# Exploring a minibinder for the ITIH5 VIT domain

The target is the VIT domain of inter-alpha-trypsin inhibitor heavy chain H5 (ITIH5) from Pongo abelii: VPRQVRLLQRLKTKPLMTEFSVKSTIISRYAFTTVSCRMLNRASEDQDVEFQMQIPAAAFITNFTMLIGEKVYQGEITEREKKSGDRVKEKRNKTTEENGEKGTEIFRASAVIPSKDKAAFFLSYEE

The starting minibinder has 64 residues: MEEITYRYTLTLGGSEVIVTVTFRDDDTVEVTATASLDDPDLARAILRLFRLFYRMAIERLRRQ

Folding the sequences together gives this model.
């Protein structure tokens, strides 16, 4: 679990996060939040990445978009897994480990970024 | 119609993070945090920072 699980990750060049941005607009009892990040896989091999975001449990996700290279993946986020031969899976689930706080859940989406290619992740939600 | 924007420039793990908090006359609040990171693992820390400013902004509204 501890060290052997992360050996290859230590030897690989991590993706560079060229931009990370989060914005919330609050009007009365309503809040709209957007999160964006852009990544570059600098390695000579494809890399598995997981986009993780702690969001309010009552949040209503209005959009999630991934750009992997030149391909666009768009979906409504549920606990359903996307069906495809693509390198993309989307999930929203509760976890008790890293998220011990009341009223939050972890949004997770995984993808494979091809060698020397870019990715962008955009998440929007309301509460 | 007026708005006031507070801008904070912080350094986190060698990266510059810019946080803005905007208060508008219509009781709208906008909070942003933006950075370029060499290490994607630092994004989690930026979100913690964002939440601190978010909470502070909301508490200022409640005092008005």
């Amino acid at each position: 679990v501890p060290r052997q699980v992360r050996l290859l990750q230590r030897l690989k060049t991590k993706p560079l996060m060229t931009e990370f941005s989060v914005k919330s607009t609050i009007i009365s009892r309503y809040a709209f939040t957007t999160v964006s990040c852009r990544m570059l896989n600098r390695a000579s091999e494809d890399q598995d990445v997981e986009f993780q975001m702690q969001i309010p449990a009552a949040a209503f996700i209005t959009n999630f978009t991934m750009l992997i290279g030149e391909k666009v993946y768009q979906g409504e986020i549920t606990e359903r897994e996307k069906k495809s031969g693509d390198r993309v899976k989307e999930k929203r689930n509760k976890t008790t480990e890293e998220n011990g706080e009341k009223g939050t859940e972890i949004f997770r989406a995984s993808a494979v970024i091809p060698s020397k290619d870019k990715a962008a992740f955009f998440l929007s939600y309301e509460e | 119609m007026e708005e006031i924007t507070y801008r904070y420039t912080l350094t986190l793990g060698g990266s510059e993070v810019i946080v803005t908090v905007t208060f508008r006359d219509d009781d709208t609040v906008e909070v942003t945090a933006t950075a370029s990171l060499d290490d994607p693992d630092l994004a989690r820390a930026i979100l913690r920072l964002f939440r601190l400013f978010y909470r502070m902004a909301i508490e200022r509204l409640r005092r008005q």

The binder's third strand pairs with the target strand running from Phe20 to Ile26. The binder loop that follows passes target Leu16 and Met17, then leads into a helix that covers a largely nonpolar surface, including target Phe20, Val22, Ile26 and Met53.

All structures here are computed, so every effect on binding is a prediction rather than a measurement. Each variant mutates the baseline, the best binder so far, and is compared with it.

## 1. Positions 37 and 54

What happens when Leu37 to Val is combined with Tyr54 to His?

Predicted binding is far weaker, and both are dropped. In the loop, Val37 still touches target Met17 but loses leucine's backbone hydrogen bond to it. In the helix, His54 stays against target Ile26 and trades packing with target Ser24 for a hydrogen bond. Either a disturbed loop or a smaller, more polar ring could be responsible.

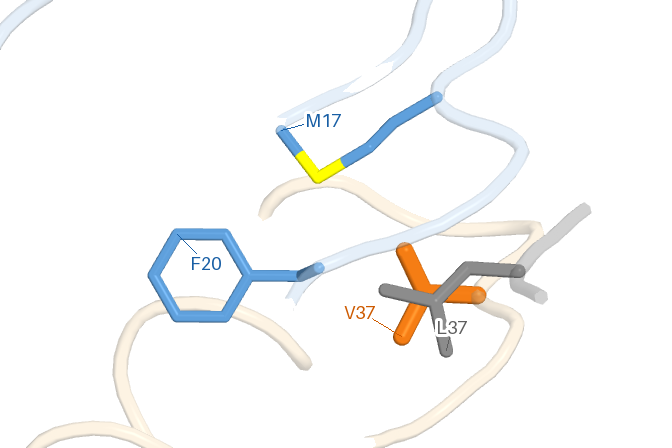
Leu37 to Val beside target Met17 and Phe20, with the old side chain gray, the new one orange and target residues blue. In every panel, a dashed line is a polar contact in that particular model; a bond that most other predictions lack is treated as absent in the text.

## 2. Position 51

How does Arg51 to Gln fare?

Predicted binding is about the same, so arginine stays. From the helix, it only grazes target Gln54, whereas glutamine meets target Val1 and Arg3 and hydrogen-bonds to the backbone of target Pro2 and Arg3. Contacts with a potentially mobile chain end may be worth little.

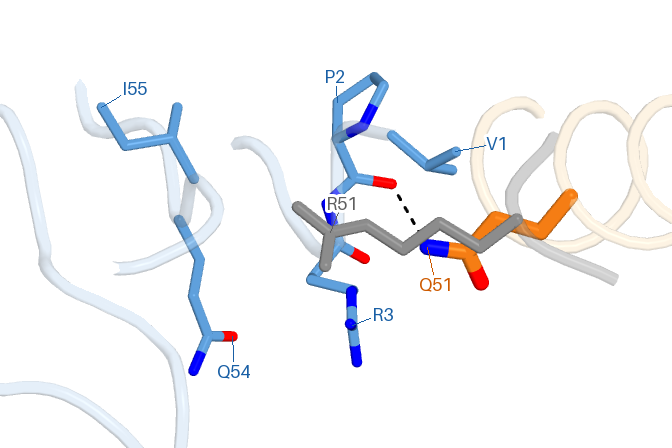
Arg51 to Gln with target Val1, Pro2, Arg3, Gln54 and Ile55.

## 3. Position 29

What does Val29 to Ala do?

The predicted effect is slightly positive, and this becomes the baseline. Alanine keeps the strand's backbone hydrogen bond to target Ile26 but gives up valine's side-chain contact. Binder Leu61 now reaches that isoleucine and binder Tyr54 meets target Ala31, suggesting that the smaller residue lets the helix settle closer.

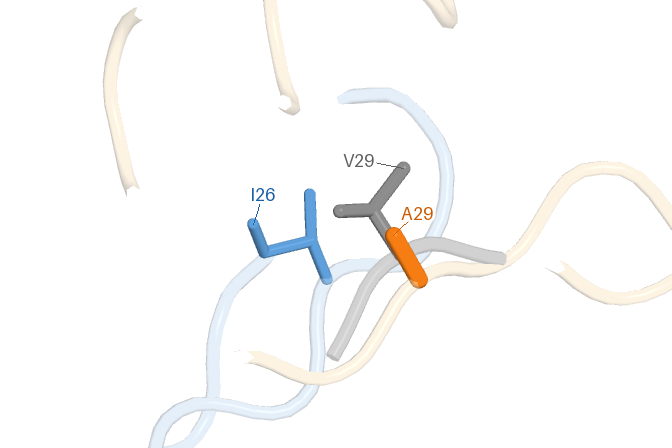
Val29 to Ala beside target Ile26.

## 4. Position 30

Does Glu30 to Gln make a difference?

The calculation is essentially indifferent, and glutamate remains. Glutamine still lies against target Lys23 but cannot form the salt bridge, so that charge pair between the strands appears dispensable.

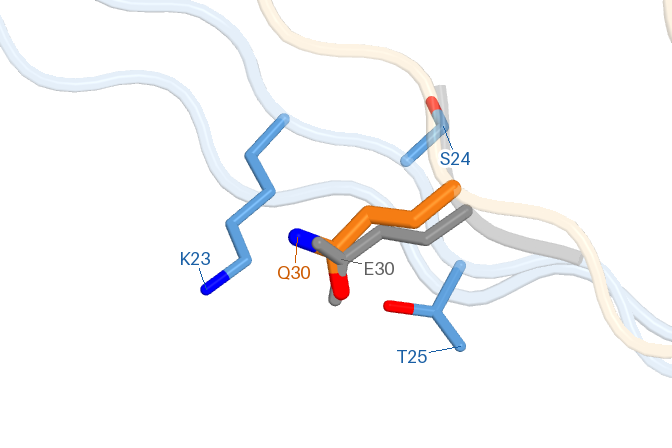
Glu30 to Gln with target Lys23, Ser24 and Thr25.

## 5. Position 55

What follows from Arg55 to Lys?

Predicted binding hardly moves, and the baseline stands. Arginine's salt bridge from the helix to target Glu101 disappears, and lysine finds no lasting partner. Binder Arg48 takes up the bridge, which may compensate.

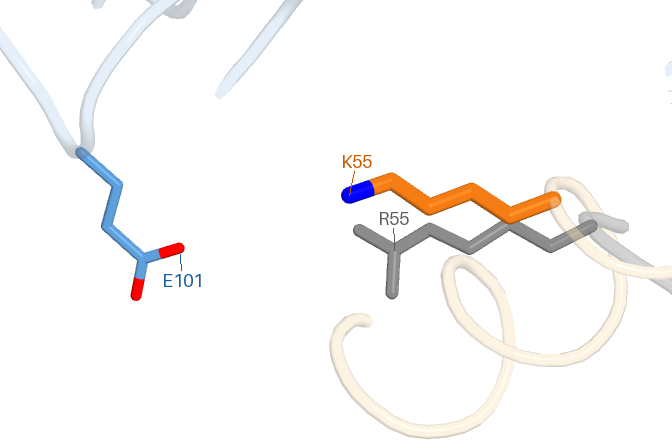
Arg55 to Lys near target Glu101.

## 6. Position 31

How does the calculation treat Val31 to Gln?

It strongly disfavors the mutation, so valine stays. The backbone hydrogen bond to target Ser24 survives, but binder Tyr54 and Ile58 lose contact with target Ser24 and Ile26, respectively. Binder Asp41 also loses its salt bridge to target Lys14. Despite new contacts elsewhere, a polar amide on this part of the strand may unsettle the helix's packing.

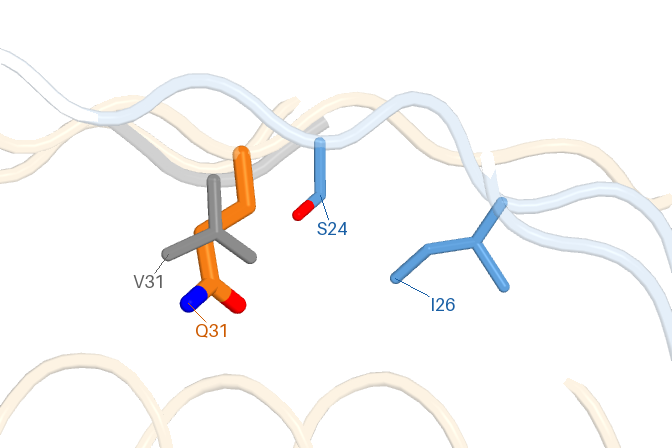
Val31 to Gln with target Ser24 and Ile26.

## 7. Position 43

What is the effect of Ala43 to Val?

The predicted effect is neutral, and alanine is retained. Both residues rest against target Met17 and Phe20 from early in the helix, so the extra bulk reaches no new partner.

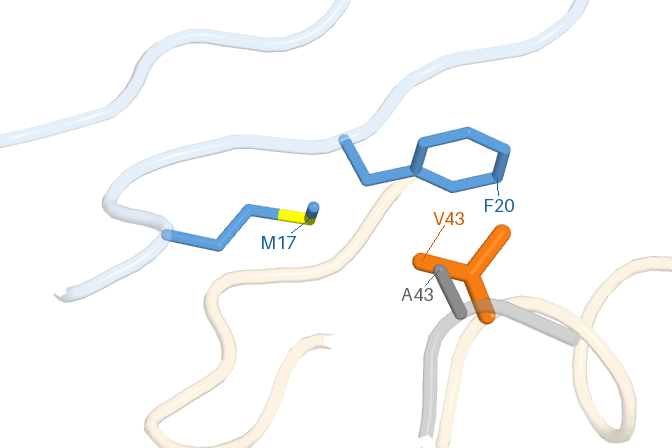
Ala43 to Val beside target Met17 and Phe20.

## 8. Positions 34 and 47

What do Thr34 to Ser and Leu47 to Tyr do together?

Predicted binding is stronger, and both enter the baseline. On the strand, Ser34 touches target Ser21 as threonine does. On the helix, Tyr47 keeps leucine's contacts with target Val22 and Met53, loses the one with target Phe20, and hydrogen-bonds to target Tyr125. Binder Arg51 gains a salt bridge to target Glu127. A ring tipped with a hydroxyl plausibly suits this nonpolar patch with a polar partner nearby, but neither mutation can be credited alone.

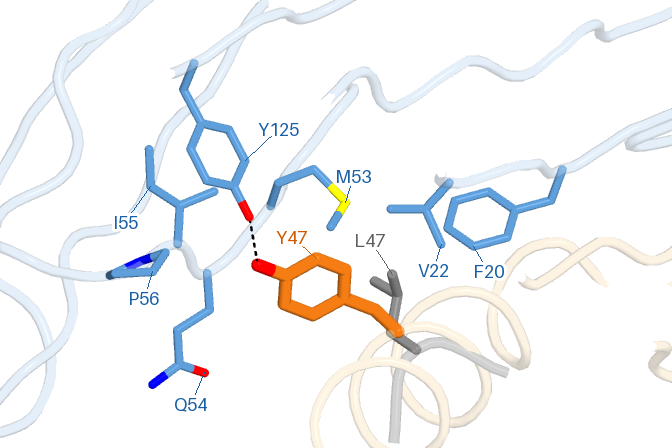
Leu47 to Tyr among target residues including Phe20, Val22, Met53 and Tyr125.

## 9. Position 55

Does Arg55 to Leu change anything?

Predicted binding stays level, and the mutation is set aside. In this baseline, neither side chain makes a persistent contact with the target, which suggests that this helix position contributes little.

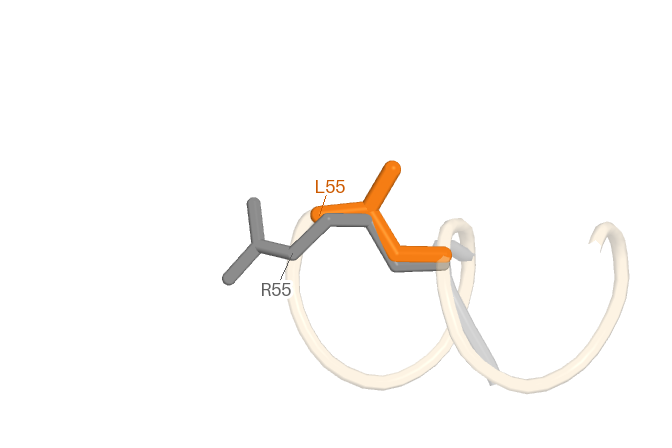
Arg55 to Leu, with no target residue near enough to draw.

## 10. Position 37

What comes of Leu37 to Pro?

The mutation is favored by the calculation and carried forward. Proline keeps leucine's contacts with target Met17 and Phe20 but loses the backbone hydrogen bond to that methionine. The contacts alone do not explain the gain, though proline's ring may hold the loop in a shape suited to binding.

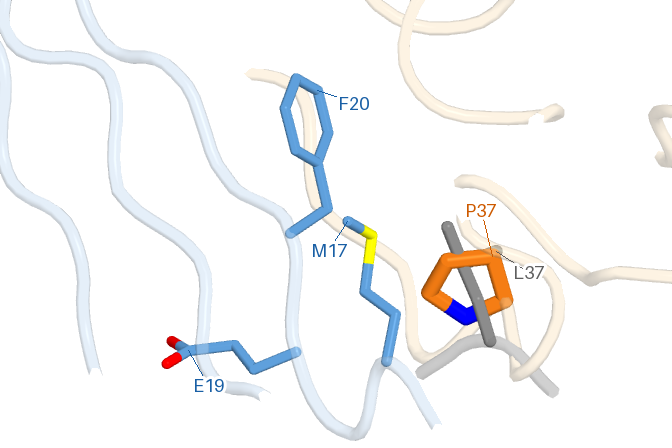
Leu37 to Pro with target Met17, Glu19 and Phe20.

## 11. Positions 27 and 40

How do Asp27 to Val and Pro40 to Tyr fare as a pair?

The predicted effect is negative, so neither is kept. Val27 forms a backbone hydrogen bond with target Ser28, which aspartate only brushes. At the start of the helix, Pro40 touches target Met17 and Met39. Tyr40 instead meets target Met17, Phe51 and Gln52, and hydrogen-bonds to the backbone of target Gln52 and Met53.

Meanwhile, binder Asp38 loses its backbone bond to target Met17, and binder Thr28 and Leu61 part from target Ile27 and Ile26, respectively. These losses may outweigh the additions.

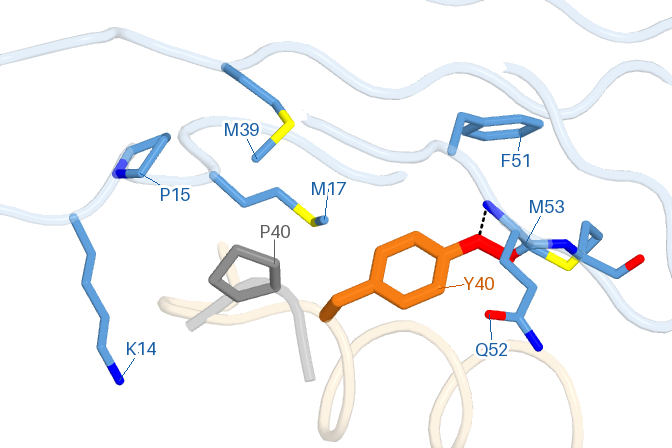
Pro40 to Tyr among target residues including Met17, Met39, Phe51, Gln52 and Met53.

## 12. Position 38

What happens with Asp38 to Ser?

The prediction is little changed, and aspartate stays. Serine loses contact with target Leu16 but preserves the loop's backbone hydrogen bond to target Met17, which may matter more than the side chain.

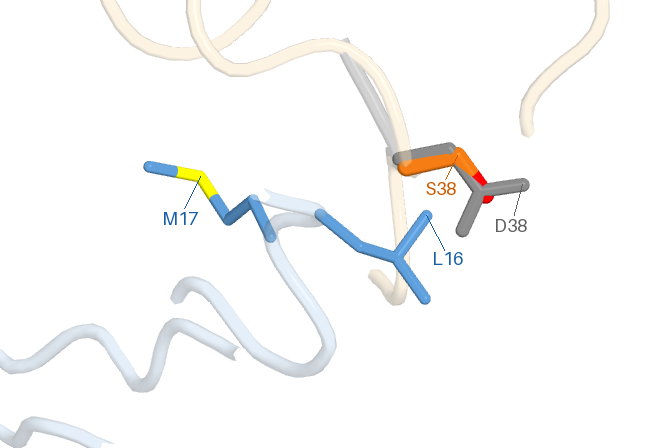
Asp38 to Ser beside target Leu16 and Met17.

## 13. Position 47

How does Tyr47 to Met compare with the baseline?

The two are about equal in predicted binding, so tyrosine remains. Methionine still covers target Val22 and Met53, without touching target Phe20 or hydrogen-bonding to target Tyr125. Filling this nonpolar patch therefore seems sufficient even without the hydroxyl.

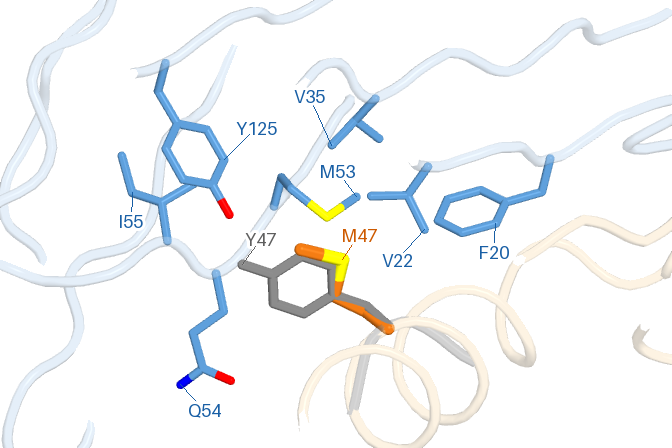
Tyr47 to Met among target residues including Phe20, Val22, Met53 and Tyr125.

## 14. Positions 41 and 50

What results from Asp41 to Trp with Phe50 to Tyr?

The calculation shows no clear preference, and the baseline holds. Neither residue at binder position 41 engages the target steadily here. Farther along the helix, Tyr50 stays against target Val22 and Ser24, loses contact with target Lys23, and adds hydrogen bonds to target Ser24 and Thr33. Those bonds may only repay the cost of removing water from the hydroxyl.

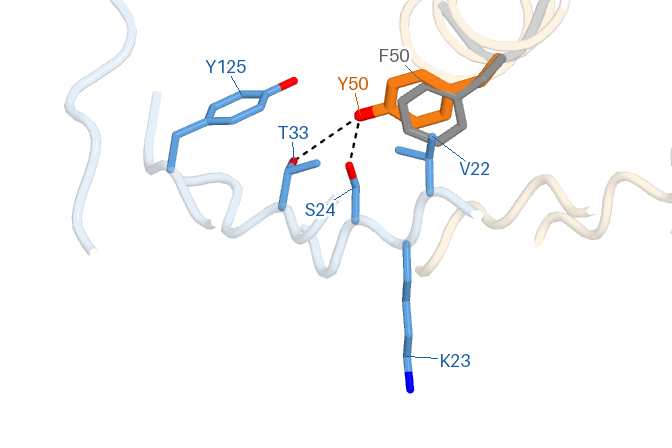
Phe50 to Tyr with target Val22, Lys23, Ser24, Thr33 and Tyr125.

## 15. Positions 26 and 43

Do Asp26 to Arg and Ala43 to Gly shift the prediction?

They leave predicted binding roughly where it is and are not adopted. Binder position 26, in a loop, has no stable target partner either way. Gly43 retains little of alanine's contact with target Met17 and Phe20. Gains elsewhere, including a backbone hydrogen bond from binder Asp27 to target Ser28, may offset this.

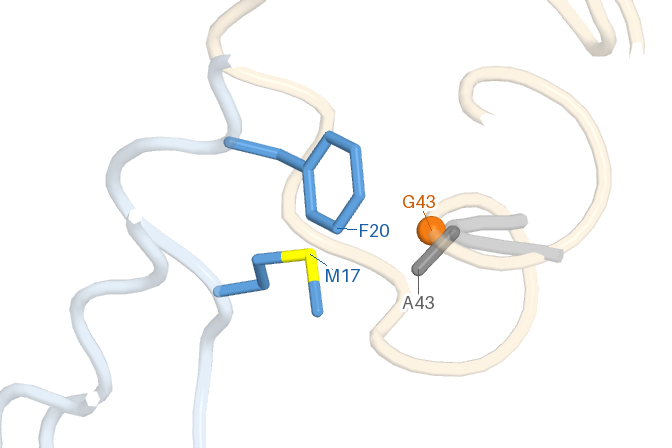
Ala43 to Gly beside target Met17 and Phe20.

## 16. Position 34

What does Ser34 to Asn do?

Its predicted effect is negligible, so serine stays. Asparagine replaces a packing contact with target Ser21 by a hydrogen bond, apparently an even exchange between these neighboring strands.

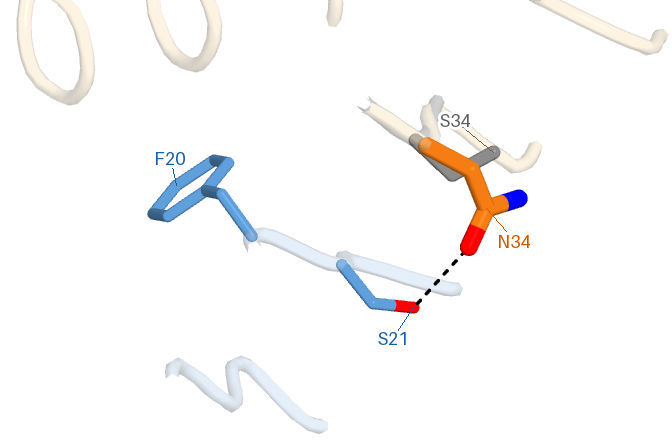
Ser34 to Asn with target Phe20 and Ser21.

## 17. Positions 31 and 35

How does Val31 to Leu fare alongside Ala35 to Ser?

Predicted binding is comparable, and neither is carried forward. Both strand positions keep their backbone hydrogen bonds, to target Ser24 and Phe20 respectively, and Leu31 also reaches target Ile26. The contrast with glutamine suggests that binder position 31 accepts added bulk more readily than polarity.

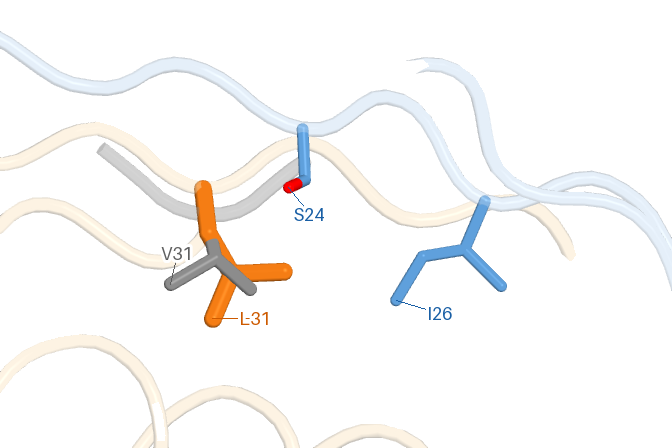
Val31 to Leu with target Ser24 and Ile26.

## 18. Position 29

What is the effect of Ala29 to Thr?

The calculation finds little difference, and alanine remains. In this setting, both residues touch target Ile26 and hydrogen-bond to its backbone. With threonine, binder Leu61 loses contact with that isoleucine, echoing the arrangement with valine but at no evident cost.

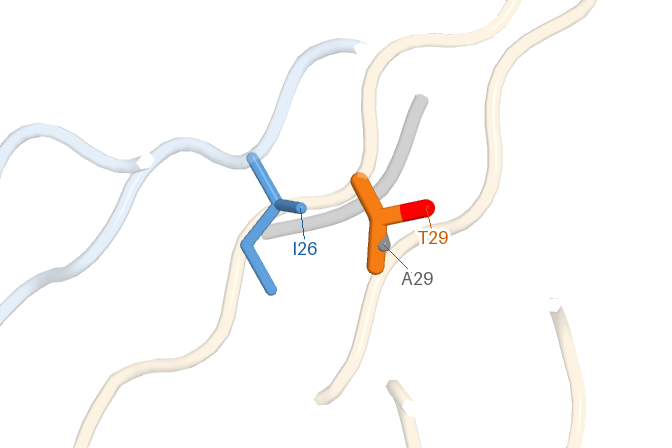
Ala29 to Thr beside target Ile26.

## The resulting design

The best design overall is: MEEITYRYTLTLGGSEVIVTVTFRDDDTAEVTASASPDDPDLARAIYRLFRLFYRMAIERLRRQ

It carries Val29 to Ala, Thr34 to Ser, Leu37 to Pro and Leu47 to Tyr. Its predicted binding is far stronger than the starting design's, and its interface is modeled with confidence.

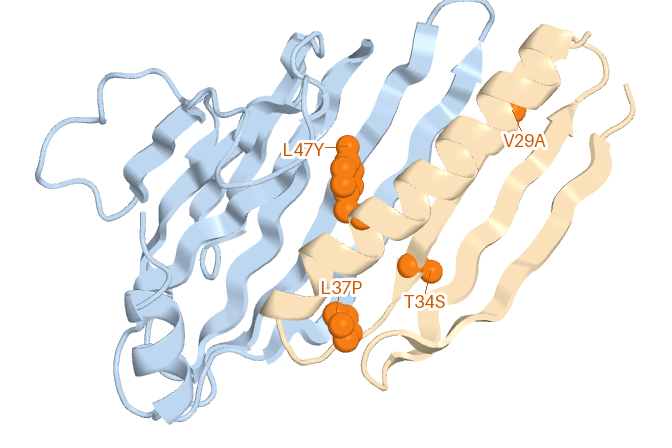
The final complex, with the target pale blue, the binder pale orange and side chains that differ from the start as orange spheres.

## What does this target want from a binder?

The predictions favor a paired strand backed by a well-packed helix. Binder positions 29, 31, 33 and 35 form backbone hydrogen bonds with target Ile26, Ser24, Val22 and Phe20, respectively. Alanine has a slight edge over valine at 29, and a nonpolar side chain suits 31. In the loop, proline is favored at 37, against target Met17 and Phe20, while binder position 38 supplies a backbone bond.

On the helix, the favored arrangement puts tyrosine or methionine at 47, over target Val22 and Met53. The best design also retains aromatic Phe50 and Tyr54 along the target strand, with its Ile58 and Leu61 against target Ile26.

The predictions argue against glutamine at binder position 31, Val37 combined with His54, and Val27 combined with Tyr40. They are largely indifferent to charge at binder positions 30, 38 and 55, and extra hydrogen bonds alone bring no reliable predicted gain.